Researcher: The target is 8-oxo-dGTP diphosphatase from Streptococcus, with this sequence: MDFRTKVDQNSFGVRATALIIRDNHIFLGKHEDGFHTIGGAIEVGETSSQAALREMQEEIGITGEIVDLAFVVENQFTADSLKFHNIEFYYIIKPLEEPPTKMVEGKESYPCEWLPLDELDNFDIKPAFLKKALINWDGQLKHIVNKDGED

The starting minibinder is: STPDSQLSPAQRAERRRRDEERRAKVAPLLARVDALQAQLAAVQEEARREGIPGGSPAQQARMRALQDGETDALKEVEIAYRSQQ

This is the structural model for those sequences.
């Protein structure tokens, strides 16, 4: 079982993201408001890398190989009157199978696409800090603090 | 997300509709979170009054179930707001 709790108007949790990369392309889910990563909550007793691989299996049905931990993110943002406070781990993952054309997240299904990493400026990618982080990534683990539009 | 000043009247109306739909989904989930937290606090107080601050095995099982329910509801809220990052 994973864990998320609310203290006052703050919703707190820990998440792991699979940045699925192959041939200078990143694999993302296509939503109406832009492109979203594969990932989800870290379960109690699970490492963040185990969570990233498990979410990849759950959402797109394939296995992968952890290449790197690229980002550790303190992510704080407000939606309506609720404040989100997440600790997030972003793993570079090489897919070991061909990904599908759709992903599943909760009760929803979304089309998926490969986007060229050298053209990310052309796309609306969520979370908002991720595009710049990927474009500027030098291969070393980065600690990112994101607070309501801060870079 | 695109600022309102860059949207047509029709696009602004559709954004408002989606926002209201999202809020309608979220409101009962947050109410459930509040209720589960209140029930958890009641079990914890019961355990303290009985001289068992961590709770009996039955109280521990009840607290775990209430925490799981809170987690599930808050995850649905997070999914509803994923575009707000």
């Amino acid at each position: 079982m994973d864990f998320r709790t609310k203290v006052d108007q703050n919703s707190f949790g820990v998440r792991a993201t699979a940045l699925i990369i192959r041939d200078n392309h990143i694999f993302l889910g296509k939503h109406e408001d832009g492109f979203h990563t594969i990932g989800g909550a870290i379960e109690v007793g699970e490492t963040s890398s185990q969570a990233a691989l498990r979410e990849m299996q759950e959402e797109i049905g394939i296995t992968g190989e952890i290449v790197d931990l690229a980002f550790v993110v303190e992510n704080q943002f407000t939606a309506d009157s609720l404040k989100f406070h997440n600790i997030e781990f972003y793993y570079i993952i090489k897919p070991l199978e061909e990904p599908p054309t759709k992903m599943v997240e909760g009760k929803e299904s979304y089309p998926c696409e490969w986007l060229p990493l050298d053209e990310l400026d052309n796309f609306d990618i969520k979370p908002a800090f991720l595009k710049k982080a990927l474009i500027n990534w030098d291969g070393q683990l980065k600690h990112i603090v994101n607070k309501d539009g801060e870079d | 997300s695109t600022p309102d000043s860059q949207l047509s009247p029709a696009q602004r109306a559709e954004r408002r509709r989606r926002d209201e739909e999202r809020r309608a989904k979220v409101a009962p989930l947050l109410a459930r979170v509040d209720a589960l937290q209140a029930q958890l606090a009641a079990v914890q107080e019961e355990a303290r009054r009985e001289g068992i601050p961590g709770g009996s095995p039955a109280q521990q099982a009840r607290m775990r179930a209430l925490q799981d329910g809170e987690t599930d509801a808050l995850k649905e809220v997070e999914i509803a707001y994923r575009s707000q990052q």

Modeller: All structures and outcomes here are computed, so the verdicts reflect predicted interface quality, not measured affinity.

Researcher: The first trial makes A35T, Q60R and T71D in the binder. What happens?

Modeller: It ranks worse than the start, which remains the baseline. Only T71, in helix 2, had steady contacts, lying against target D2, F3 and R4 and hydrogen-bonding to R4's backbone. Aspartate might repel D2, but the model cannot place this variant reliably.

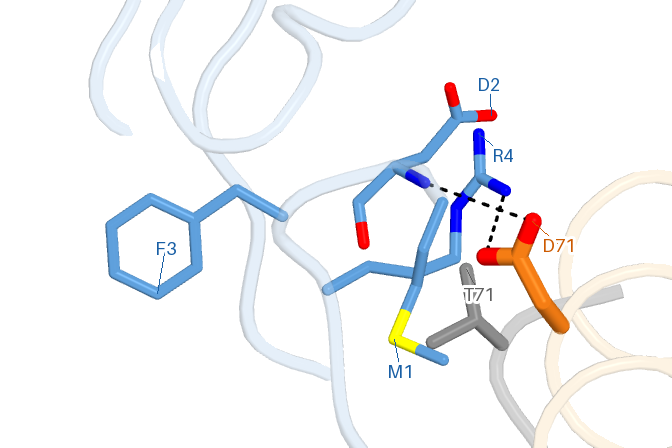
T71D beside target M1, D2, F3 and R4, with the old side chain gray, the new one orange and target residues blue. Only one of the repeated predictions is pictured each time, with dashes for its possible hydrogen bonds; a bond that most other predictions lack is treated as absent in the text.

Researcher: What about R23S with R82I?

Modeller: That pair is far less likely to bind, by the model, and its placement is uncertain. Binder R23, in helix 1, formed a salt bridge with target D80, and loop residue R82 with target E105. Neither replacement carries the necessary charge.

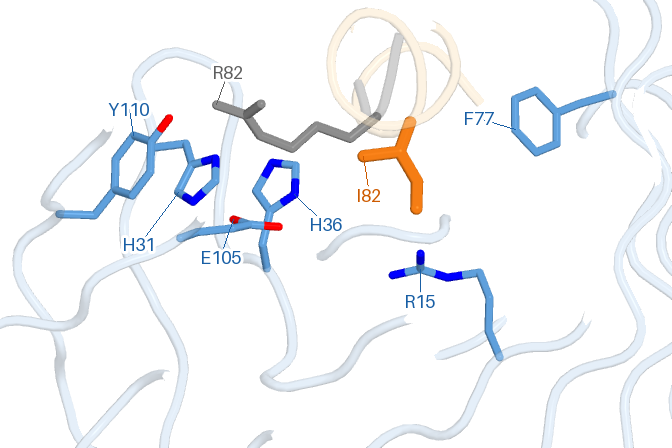
R82I near target H36 and E105.

Researcher: And Q37Y, E78Q and Q84W?

Modeller: They score below the baseline, without a dependable pose. Binder Q37 hydrogen-bonded to target K6's backbone, E78 paired with target R4 and R15, and Q84 touched target A79. Any of these swaps could be responsible.

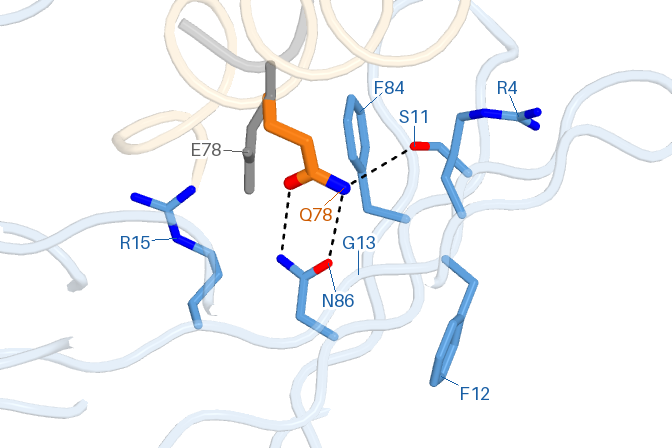
E78Q near target R4, R15, F84 and N86.

Researcher: How do R18K and K75R fare?

Modeller: They are predicted to improve binding and join the baseline. In helix 1, K18 forms a salt bridge with target E32, which arginine only grazed. In helix 2, R75 preserves the bridge to target D2. The added charge pair may help, though it isn't isolated.

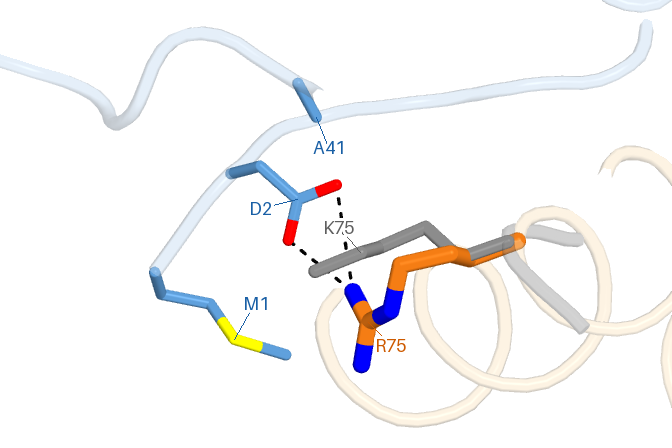
K75R near target M1 and D2.

Researcher: Next, T71R with L74Y?

Modeller: This ranks worse, and no reliable pose emerges. Binder T71 and L74 lay along the target's N-terminal stretch, with leucine against R4, T5 and K6. Larger side chains might crowd that close fit.

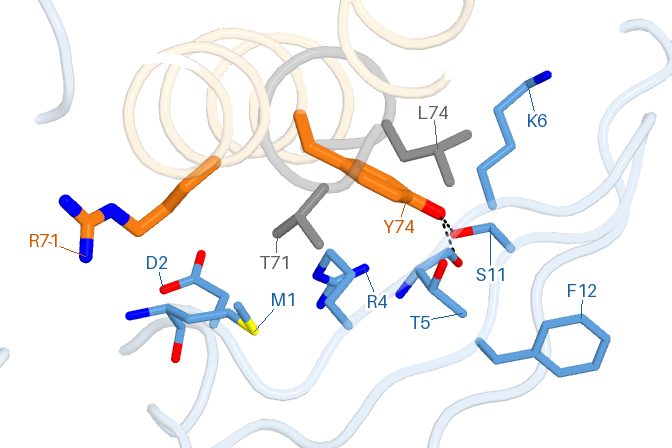
L74Y and T71R along target M1, D2, R4, T5 and K6.

Researcher: What does R82K do alone?

Modeller: It is predicted to impair binding. Lysine still touches target H36, pairs with E105 and sits near the like-charged R15, so the contacts don't explain the drop. Arginine's flat, branched tip may simply fit better.

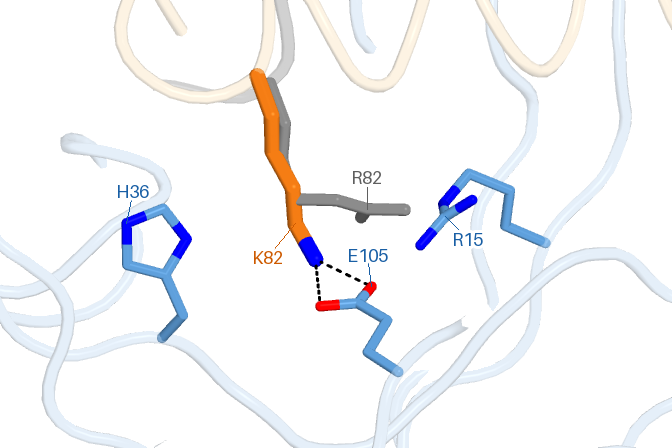
R82K among target R15, H36 and E105.

Researcher: And D68E with T71G?

Modeller: The pair scores below the baseline. Binder E68 only brushes target M1, where aspartate rested. Glycine gives up threonine's contacts with target M1, D2 and F3 and its hydrogen bond to R4's backbone. It could also destabilize helix 2.

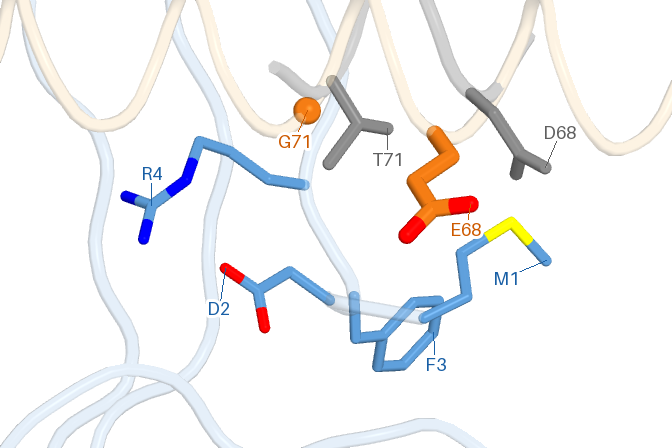
T71G and D68E beside target M1, D2, F3 and R4.

Researcher: What about Q84F, in the binder's tail?

Modeller: That is more likely to bind, by the model, and is carried forward. Glutamine skimmed target F77 and A79, whereas phenylalanine settles against both. Binder Y81 also gains contact with target L82. The ring probably covers this nonpolar patch better.

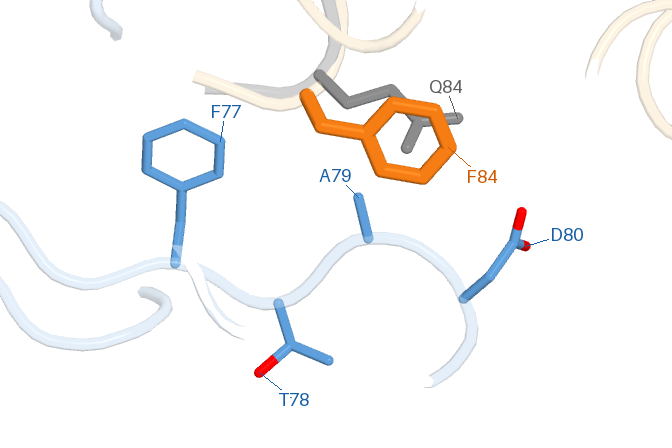
Q84F beside target F77 and A79.

Researcher: How about R23Q and R75K?

Modeller: They rank worse. Binder Q23 retains a hydrogen bond to target D80 but no charge pairing, and K75 loses the salt bridge to target D2. Lysine made that bridge in the starting design, so it can reach it in some contexts.

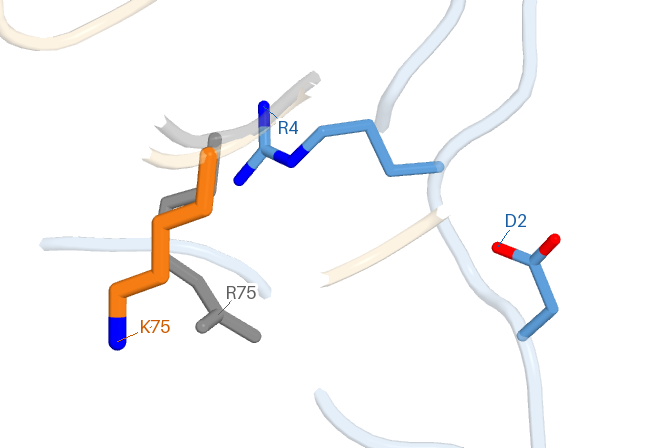
R75K near target D2 and R4.

Researcher: What follows from D72L with L74E?

Modeller: Binding is predicted to be greatly impaired, with no trustworthy pose. Binder D72 hardly met target M1, while L74 nestled against target R4, T5 and K6. Putting a charge in that snug spot is a plausible cause, though unproven.

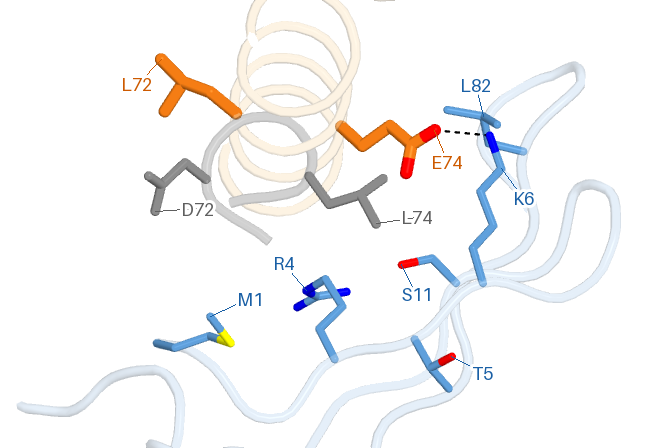
L74E and D72L near target M1, R4, T5 and K6.

Researcher: And D72E with R82L?

Modeller: These score far below the baseline, and the placement is unreliable. D72E mildly alters a marginal contact with target M1. Binder R82 lay against target H31 and H36 and paired with E105. Leucine cannot supply that charge, making it the likelier cause.

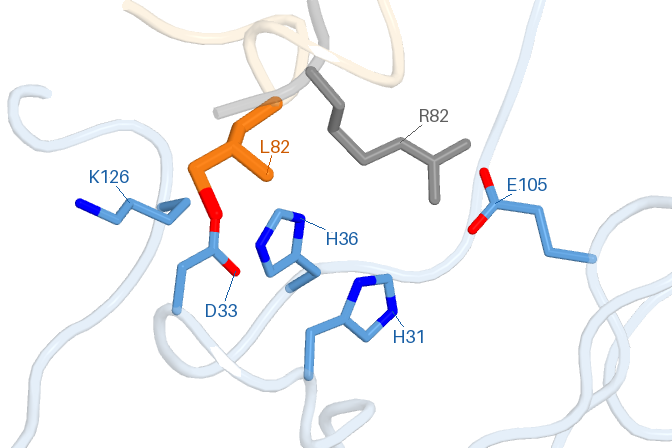
R82L near target H31, H36 and E105.

Researcher: What about D34T, R75V and V77E?

Modeller: The trio ranks far worse, leaving the pose unresolved. It removes the charges that paired binder D34 with target K6 and binder R75 with target D2. It also puts an acid where V77 skirted the target's nonpolar L82 and F84.

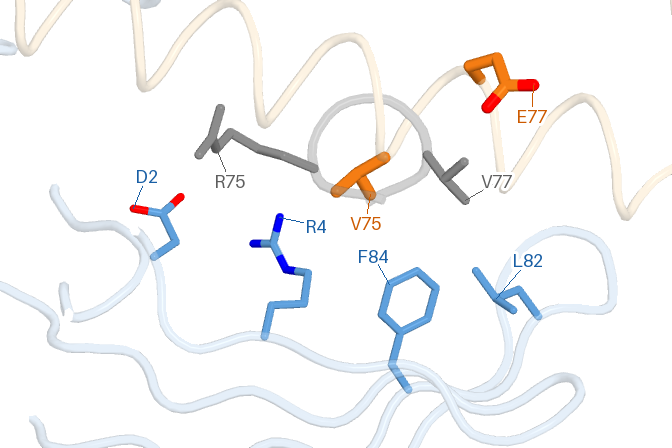
R75V and V77E near target D2, R4, L82 and F84.

Researcher: And E78L by itself?

Modeller: It is far less likely to bind, by the model, which finds no convincing placement. This helix 2 glutamate paired with target R4 and R15 and lay against target F84. Leucine presumably offers those arginines nothing polar in return.

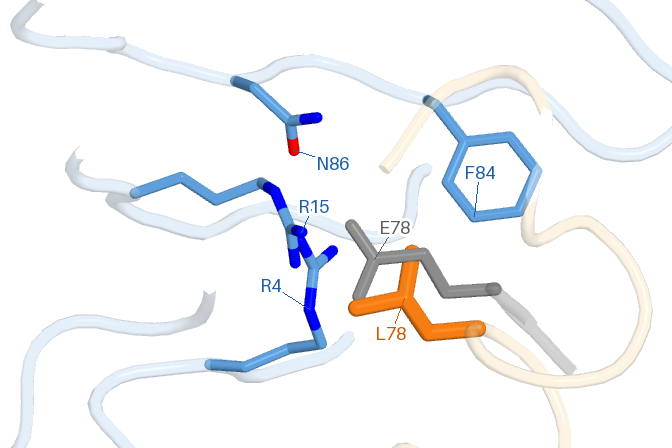
E78L near target R4, R15, F84 and N86.

Researcher: How do P28V and E70I do?

Modeller: They score above the baseline and are kept. Binder I70 only grazes target R4, surrendering glutamate's hydrogen bonds to T5 and K6's backbone, while binder Q67 gains one to R4's backbone. Position 28 has no steady target contact, but removing proline might stabilize helix 1. The contacts leave the gain largely unexplained.

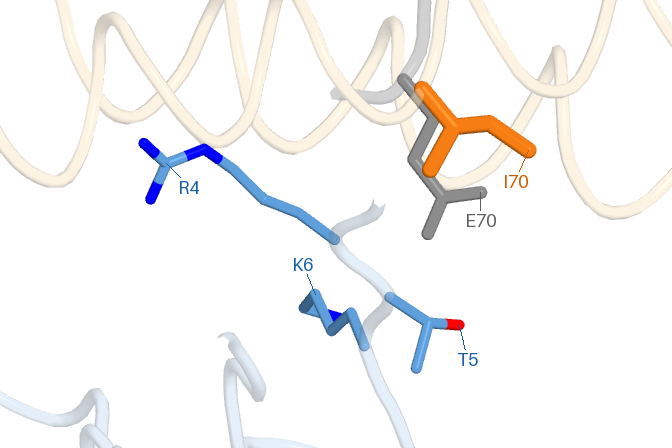
E70I near target R4, T5 and K6.

Researcher: What about R49A, S56T and E78Y?

Modeller: They are predicted to improve binding, giving a new baseline. Binder positions 49 and 56 make no steady target contact. Y78 trades glutamate's salt bridges for contact with target R4, R15, F77 and F84, and hydrogen-bonds to R15. Unlike leucine, tyrosine offers a broad ring and a polar tip, which may compensate, though it isn't tested alone.

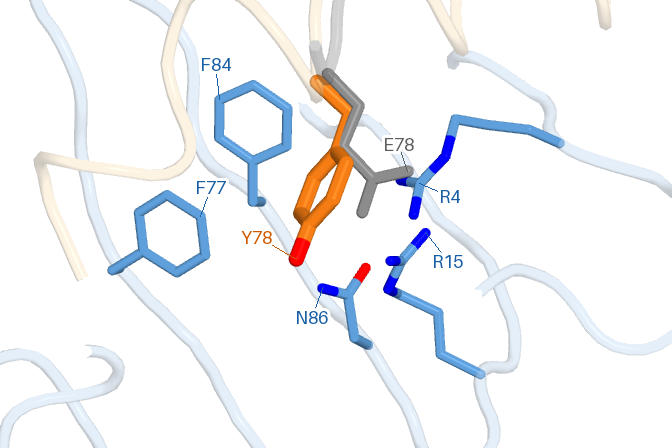
E78Y among target R4, R15, F77 and F84.

Researcher: And D68E, T71N and S83Y?

Modeller: This ranks better, and all are retained. Binder E68 stays against target M1. N71 keeps the hydrogen bond to target R4's backbone and adds bonding to D2. In the tail, serine met target D33 and K126, whereas Y83 also spreads over H31, G34 and H36, hydrogen-bonding to H36. These gains may outweigh the loss of binder R75's bridge to target D2 and Y78's contact with target R4 and F77, but the credit can't be divided.

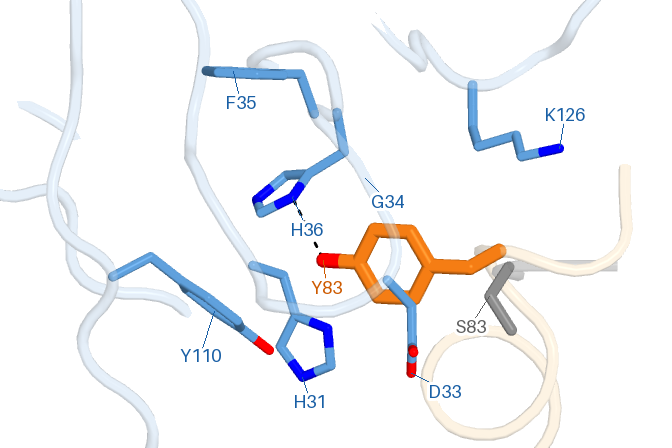
S83Y among target H31, D33, G34, H36 and K126.

Researcher: Which design is best overall?

Modeller: That last one, which ranks far better than the start and has a confidently predicted interface: STPDSQLSPAQRAERRRKDEERRAKVAVLLARVDALQAQLAAVQEEARAEGIPGGTPAQQARMRALQEGINDALREVYIAYRYFQ

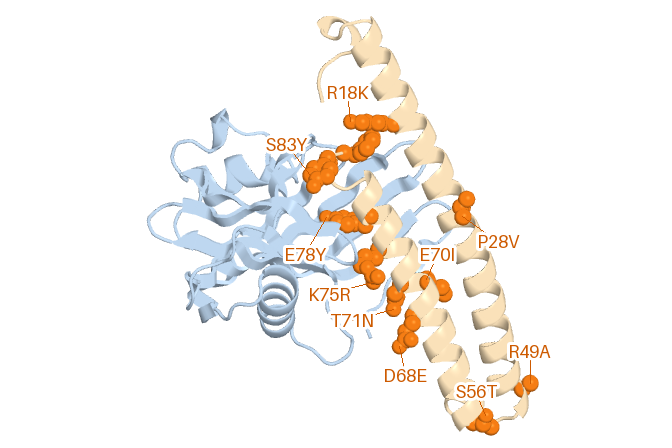
The final complex, with the target pale blue, the binder pale orange and side chains differing from the start as orange spheres.

Researcher: So what does this target want from a binder?

Modeller: The predictions favor a helix fitted along target M1 to K6, with a compact, neutral hydrogen-bonder at binder 71 and leucine at 74. They favor aromatics at binder 78, 81, 83 and 84: Y78 against target R15 and F84, Y81 across target A79, D80, L82 and F84, Y83 by target H36, and binder F84 against target A79. Around these sit charge pairs: binder K18 with target E32, R22 and R23 with target D80, D34 with target K6, and R82 with target E105.

The clearest things to avoid, from single swaps, are leucine at 78 and lysine at 82. Combined swaps also argue, less directly, against nonpolar residues at 82, losing the charge at 23, glycine or charged residues at 71, and acids at 74 or 77.